User: The target is a bacterial DUF1858 domain-containing protein.

Target sequence: MDKTTVSGGQQILPEMTVLDVVSRYKATQVVFKHYDRQAGECICCQALFETLETVAEKYGLNLEKLMADLEAAAG

Starting nanobody, numbered sequentially along its chain: EVQLVESGGGLVQPGRSLTLSCAASGFTVSTAIMGWYRQAPGKQRELVAAIRGGRTKYADSVKGRFTISRDNAKNSIYLQMNSLRPEDTALYYCARIALDPGLFPIFYWGQGTQVTVSS

Structure prediction before any mutation:
């Protein structure tokens, strides 16, 4: 039961859009910027209206890891 | 200088309609990402509707009742709110979202216009 234990309430949901996340949690912008390299484009610029689920599918990202990184940035 | 001025708020009965306006200056709305947000007392500001080019997005709670639109000649956006409910009571903000590849998004906010839905 190491680092996989949930360490707080879940604030980031897969049905939230990129816009929802960065509007509510300003620090999450840095997380999306880090993922731009894997995506090959600016996620906030190109997928602003898309859900996190769709972003993960579109860019071949690991949704669970993306959400965990966003949760950590959100605090 | 970017400025956003909201108007059209007021007190209305449930089931009625209201149209909000946002006059923009310092940038061109037709090429911008624009949105309406709302904040009820004690709650976080939440997205209501957004428009980017020909695409629109709505919060699930307002789909089918609210319509965002743009008038490029007046450099303005609008929110048509139909079938208003008490839960729609909030301060409504016009927003511009400025994106630049390699930089963080910047949100510009108006001062808000109050909408109160009460019987």
């Amino acid at each position: 039961m190491d680092k996989t234990t949930v360490s707080g309430g879940q604030q980031i949901l897969p049905e939230m859009t990129v816009l929802d996340v960065v509007s509510r949690y300003k620090a999450t912008q840095v997380v999306f910027k880090h993922y731009d390299r894997q995506a090959g484009e600016c996620i906030c610029c190109q997928a602003l209206f898309e859900t996190l689920e769709t972003v993960a599918e579109k860019y071949g990202l690991n949704l669970e890891k993306l959400m965990a990184d966003l949760e950590a940035a959100a605090g | 200088e970017v400025q956003l001025v909201e108007s059209g708020g007021g007190l209305v009965q449930p089931g009625r309609s209201l149209t909000l306006s946002c006059a923009a200056s310092g940038f061109t709305v037709s090429t911008a990402i624009m949105g309406w947000y709302r904040q009820a007392p004690g709650k976080q500001r939440e997205l209501v509707a957004a428009i980017r080019g020909g695409r629109t997005k709505y919060a699930d709670s307002v789909k089918g009742r609210f319509t965002i639109s743009r008038d490029n000649a007046k450099n303005s956006i609008y929110l048509q709110m139909n079938s208003l409910r008490p839960e729609d009571t909030a301060l409504y903000y016009c927003a511009r979202i400025a994106l630049d590849p390699g930089l963080f998004p910047i949100f510009y906010w108006g001062q808000g216009t109050q909408v109160t839905v009460s019987s």

All the structures and binding outcomes here come from computation, not from measurement.

What does the swap I33Q do in the binder's CDR1?

Reply: It is predicted to be harmful. A polar amide replaces a hydrophobic side chain, but neither this candidate nor the starting nanobody is placed reliably on the target, so contacts cannot explain the result. The starting sequence remains the working design.

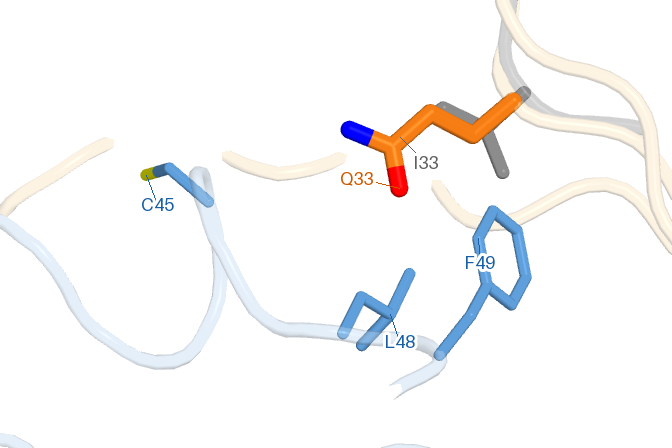
I33Q near target C45, L48 and F49, with the old side chain gray, the new one orange and target residues blue. Only one of the repeated predictions is pictured each time, with dashes for its possible hydrogen bonds; the discussion ignores those that don't recur across predictions.

User: What about I97Y, in CDR3?

Reply: Predicted affinity is about the same. With either isoleucine or the larger, aromatic tyrosine, the binding geometry is uncertain, and the working design keeps I97.

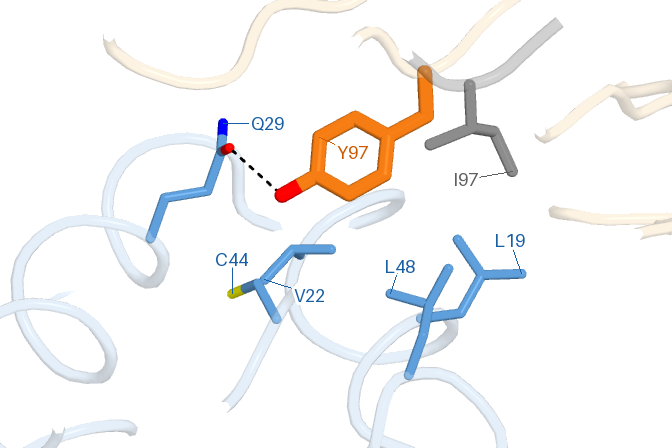
I97Y with target L19, V22, Q29, C44 and L48.

User: And D100L, in the same loop?

Reply: This swap is predicted to be harmless, but it brings no gain and is not kept. Trading a negative charge for a hydrophobic group still leaves the nanobody's placement unresolved.

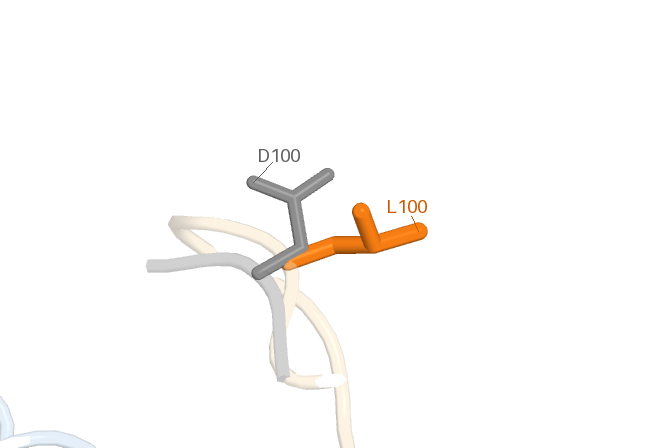
D100L, with no target residue near enough to draw.

User: How does G102R in CDR3 fare?

Reply: Predicted binding is stronger, and G102R enters the working design. The nanobody now has a credible placement, yet the arginine makes no consistent contact with the target. Replacing flexible glycine may restrict the shapes the loop can take, though that is only an inference.

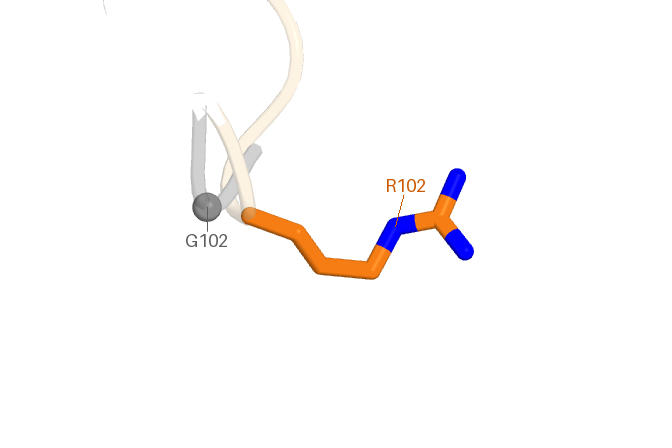
G102R, with no target residue within drawing range.

User: What happens with R55N, in CDR2?

Reply: Predicted affinity falls, so R55 stays. The binder's arginine lies against target F49 and forms a salt bridge with target E50. Asparagine still meets F49, but it is shorter and uncharged, and the bridge disappears. It may offer nothing to make up for that loss.

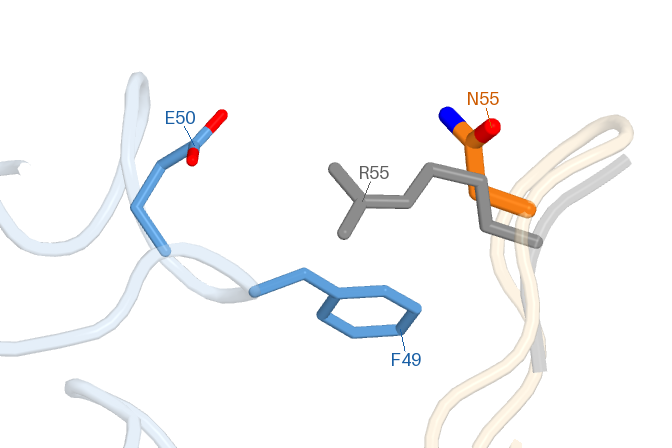
R55N beside target F49 and E50.

User: Suppose CDR2 takes R55F and K57V together.

Reply: The pair leaves predicted binding roughly unchanged and is not adopted. Both positions still touch target F49, but the salt bridges from binder R55 to target E50 and binder K57 to target D20 go, as does position 57's contact with target T17. Elsewhere, binder I33 gains contact with F49, and binder L103 loses a backbone hydrogen bond to target K33. Hydrophobic packing around F49 may compensate for the missing polar interactions.

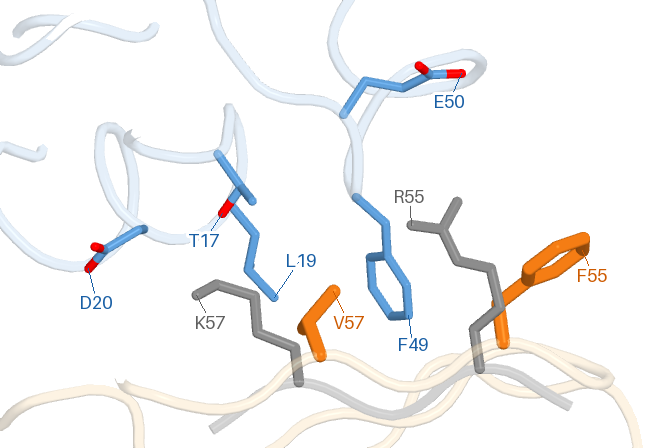
R55F and K57V with target T17, L19, D20, F49 and E50.

User: What does K57H do alone?

Reply: It is predicted to stabilize the complex, and joins G102R in the working design. Histidine preserves lysine's contacts with target T17 and F49, and replaces the salt bridge to target D20 with a hydrogen bond and close packing. A compact polar ring seems to suit this spot, where an acid sits beside an aromatic surface.

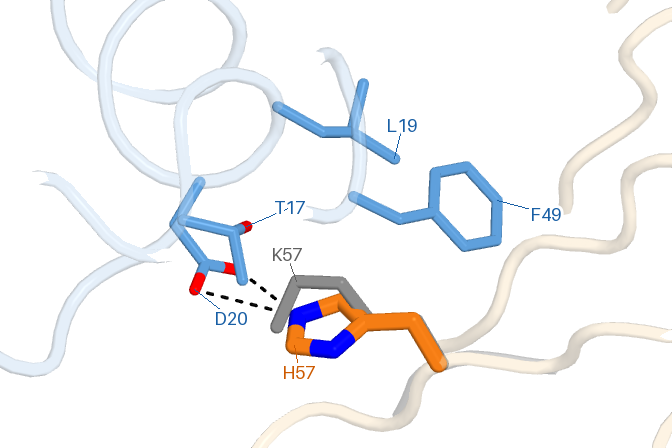
K57H among target T17, L19, D20 and F49.

User: How about H57Y in CDR2 with P101R in CDR3?

Reply: Predicted binding is much weaker, and the candidate is dropped. Tyrosine touches only target T17, giving up histidine's contacts with D20 and F49. Binder P101 has a backbone hydrogen bond to target K33 and rests on target C45, while arginine there finds no lasting partner. Binder R102 picks up the bond to K33, and binder L103 meets target C42 and C45. Either swap could be responsible for the decline.

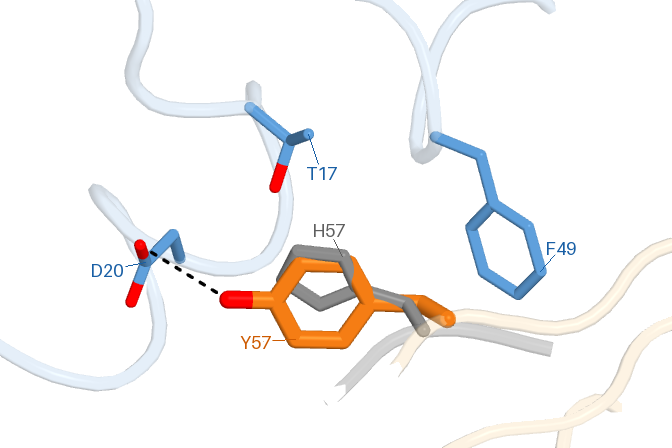
H57Y with target T17, D20 and F49.

User: What is the effect of L99Y, in CDR3?

Reply: Predicted affinity falls sharply, so L99 is retained. Leucine touches target C45, whereas tyrosine reaches C42 and C44 as well. The wider contact does not explain the loss, though the bulky ring may be hard to accommodate.

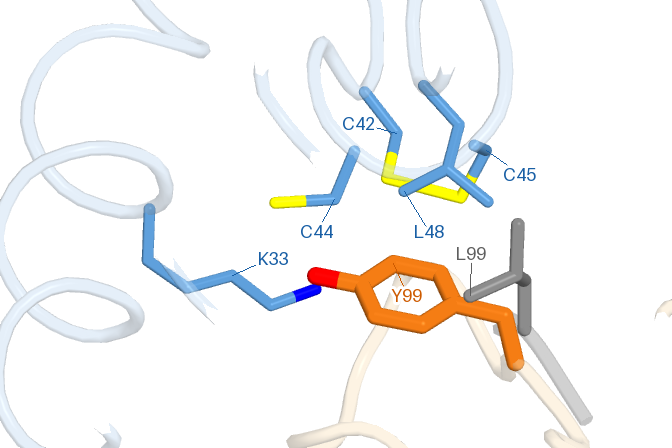
L99Y near target K33, C42, C44, C45 and L48.

User: And I51Y, in CDR2?

Reply: It is predicted to be very harmful and is left out. Both side chains only graze target F49, so the interface offers no explanation. Tyrosine might disturb the nanobody's own packing beneath the loop.

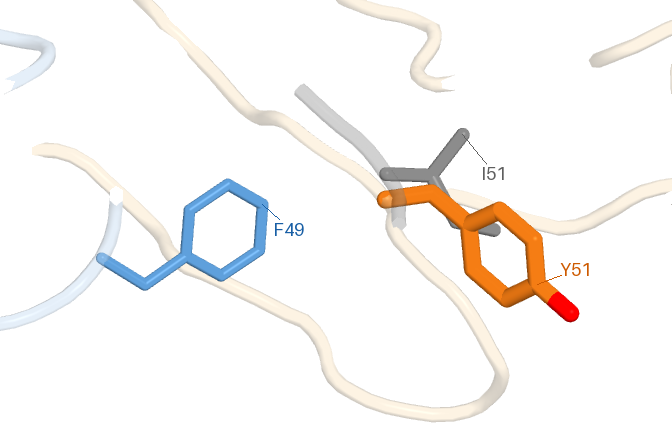
I51Y beside target F49.

User: What comes of combining H57M with L99F?

Reply: Together they are predicted to destabilize the complex greatly, and neither is kept. Methionine holds on to target T17 and F49 and adds L19, but loses the packing and hydrogen bond with D20. Phenylalanine at binder position 99 contacts target C44 and L48 instead of C45, and binder I97 gains contact with L19. The missing bond, the larger residue at 99, or both could be responsible.

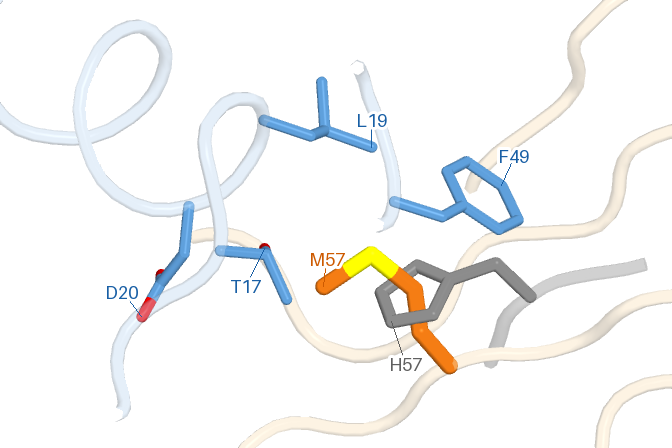
H57M with target T17, L19, D20 and F49.

User: What does H57Y do by itself?

Reply: Predicted affinity drops steeply, so H57 stays. Tyrosine lies against target T17, D20 and F49, as histidine does, but lacks the hydrogen bond to D20. This single swap suggests that touching the same residues is not enough, and that histidine's size and bonding geometry fit better.

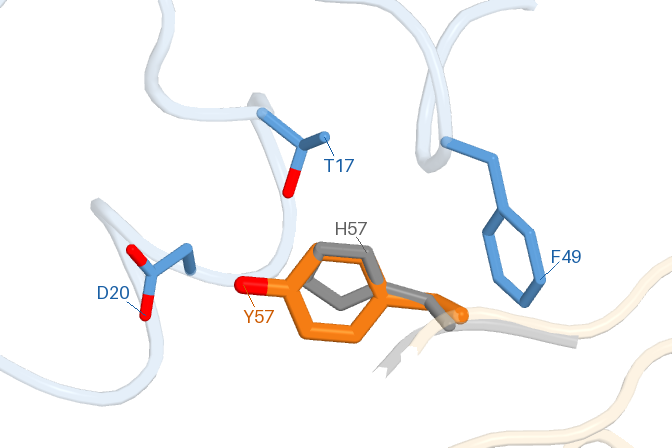
H57Y alongside target T17, D20 and F49.

User: And its CDR2 neighbor, with T56W?

Reply: Modelled binding is weaker, and the working design keeps threonine. Despite its size, tryptophan merely brushes target F49, just as threonine does. The contacts leave the cause unclear.

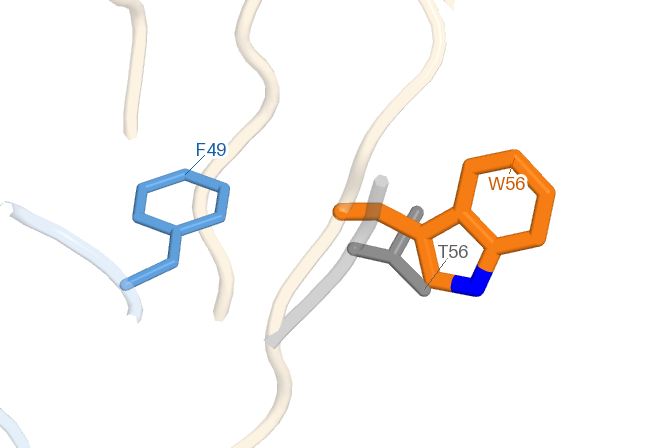
T56W near target F49.

User: How do F104Y and P105L fare together in CDR3?

Reply: Predicted affinity rises, and both pass into the working design. Tyrosine sits against target Q29, V30 and K33, as phenylalanine does. Proline at 105 contacts only target Q29, while leucine also reaches V22 and C44 and makes a backbone hydrogen bond to Q29. Unlike proline, leucine has a backbone NH to donate, as well as a longer hydrophobic reach.

Other contacts shift too: binder I97 meets target L19, binder L103 meets target C42 and C45, and binder P101 lets go of target K33 and C45. The changes at 105 are suggestive, but this candidate cannot separate the two swaps.

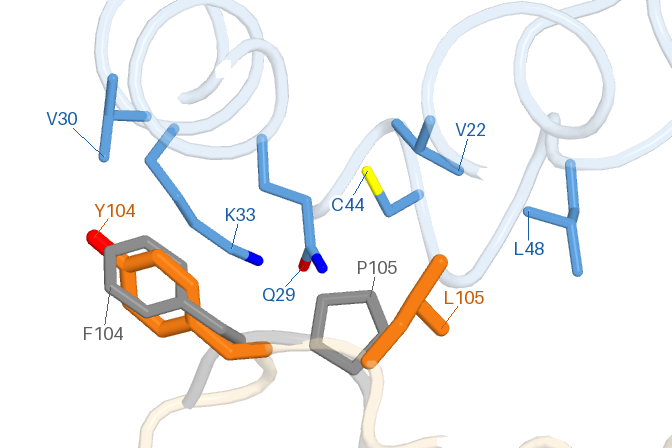
F104Y and P105L with target V22, Q29, V30, K33, C44 and L48.

User: What does L99Y do in this version of the loop?

Reply: It is predicted to be harmful here too, and is not carried forward. Tyrosine adds target C42 to the contact with C45, and binder Q44 gains a hydrogen bond to target R24. However, binder L103 loses its backbone bond to target K33 and its packing against C42 and C45. A ring at 99 may crowd this part of the interface.

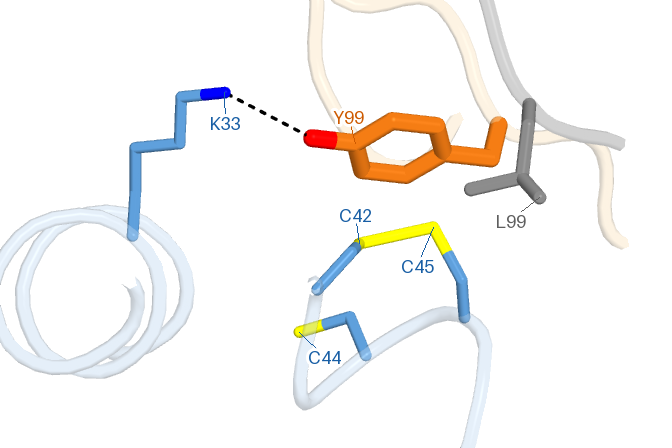
L99Y among target K33, C42, C44 and C45.

User: What about L105I?

Reply: Predicted binding weakens, so leucine stays. Isoleucine keeps the contacts with target V22, Q29 and C44, including the backbone bond. Binder L103, though, releases target K33, C42 and C45, while binder P101 regains its bond to K33. Branching closer to the backbone may push the loop into a less favorable shape.

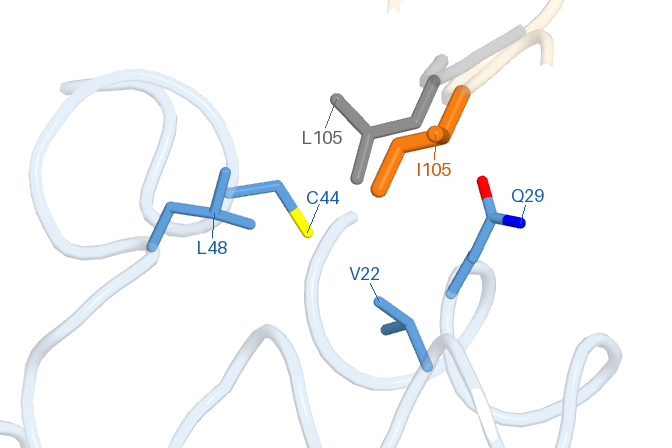
L105I with target V22, Q29, C44 and L48.

User: How does P101Y with Y104F compare?

Reply: The pair is predicted to be harmless, with no real gain, and the working design is unchanged. Neither proline nor tyrosine at 101 engages the target consistently, and either ring at 104 lies against target Q29, V30 and K33. The hydroxyl of binder Y104 therefore appears dispensable.

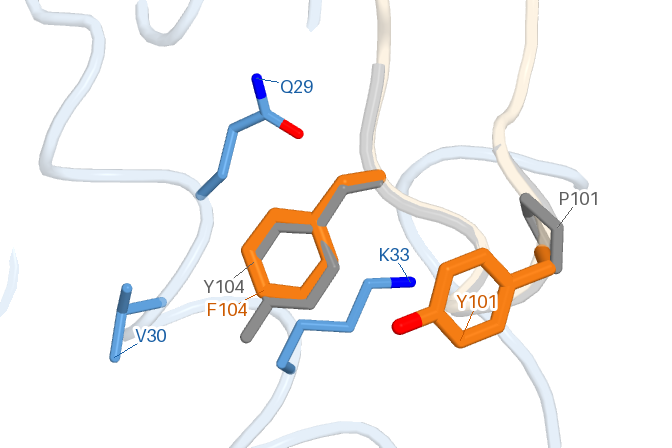
P101Y and Y104F, shown with target Q29, V30 and K33.

User: And L103G with Y104F?

Reply: Predicted affinity hardly moves, and this candidate is not adopted. Position 104 keeps its partners. Glycine at 103 gives up leucine's packing against target C42 and C45 and the backbone bond to target K33, leaving only glancing contact. Binder L105 also loses target C44, but binder R102 forms a backbone bond to K33. That replacement may help the loop tolerate the change.

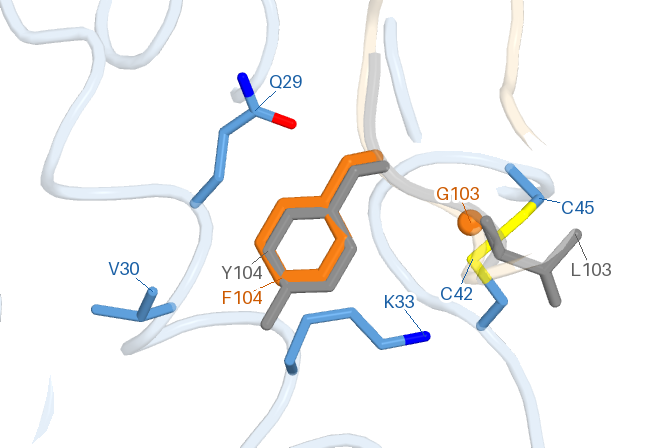
L103G and Y104F near target Q29, V30, K33, C42 and C45.

User: Which design comes out best overall?

Reply: It is the working design carrying K57H, G102R, F104Y and P105L. Its predicted binding is far stronger than the starting nanobody's, with moderate confidence in the modelled interface.

Final sequence: EVQLVESGGGLVQPGRSLTLSCAASGFTVSTAIMGWYRQAPGKQRELVAAIRGGRTHYADSVKGRFTISRDNAKNSIYLQMNSLRPEDTALYYCARIALDPRLYLIFYWGQGTQVTVSS

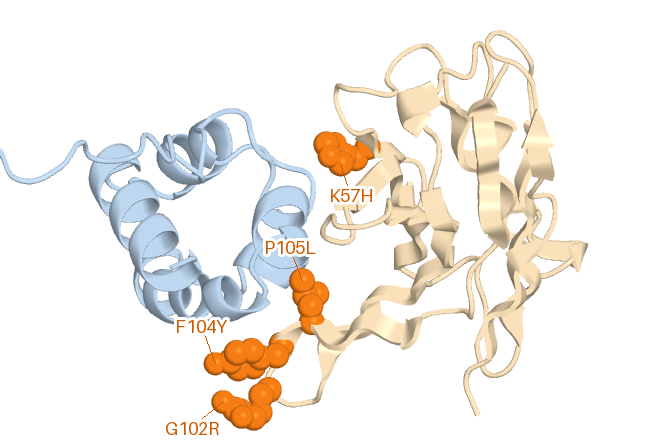
The whole final complex, with the target pale blue, the binder pale orange and side chains that differ from the start as orange spheres.

User: What does this target want from a binder?

Reply: The predictions favor a CDR2 that surrounds target F49, here through binder A50, R52, R55 and H57. Histidine is the best residue tried at 57, pairing compact packing with a hydrogen bond to target D20. Binder R52 bonds to the backbone of target C45, and binder R55 pairs with target E50, although hydrophobic residues at 55 and 57 together can roughly match arginine and lysine.

In CDR3, they favor aliphatic side chains, with binder I97 on target L19, binder L99 on target C45, and binder L105 across target V22, Q29 and C44. Either phenylalanine or tyrosine serves at 104, the loop's backbone bond to target K33 can shift position, and arginine is preferred to glycine at 102 despite lacking a steady partner. Binder I33, Y37, L47 and F107 complete the interface, meeting target L48, S23, L19 and K26 respectively.

On the binder, the predictions argue against tyrosine at 51, 57 or 99, tryptophan at 56, asparagine at 55, isoleucine at 105 and, in the starting sequence, glutamine at 33. Overall, they favor closely fitting side chains and well-placed hydrogen bonds over added aromatic bulk.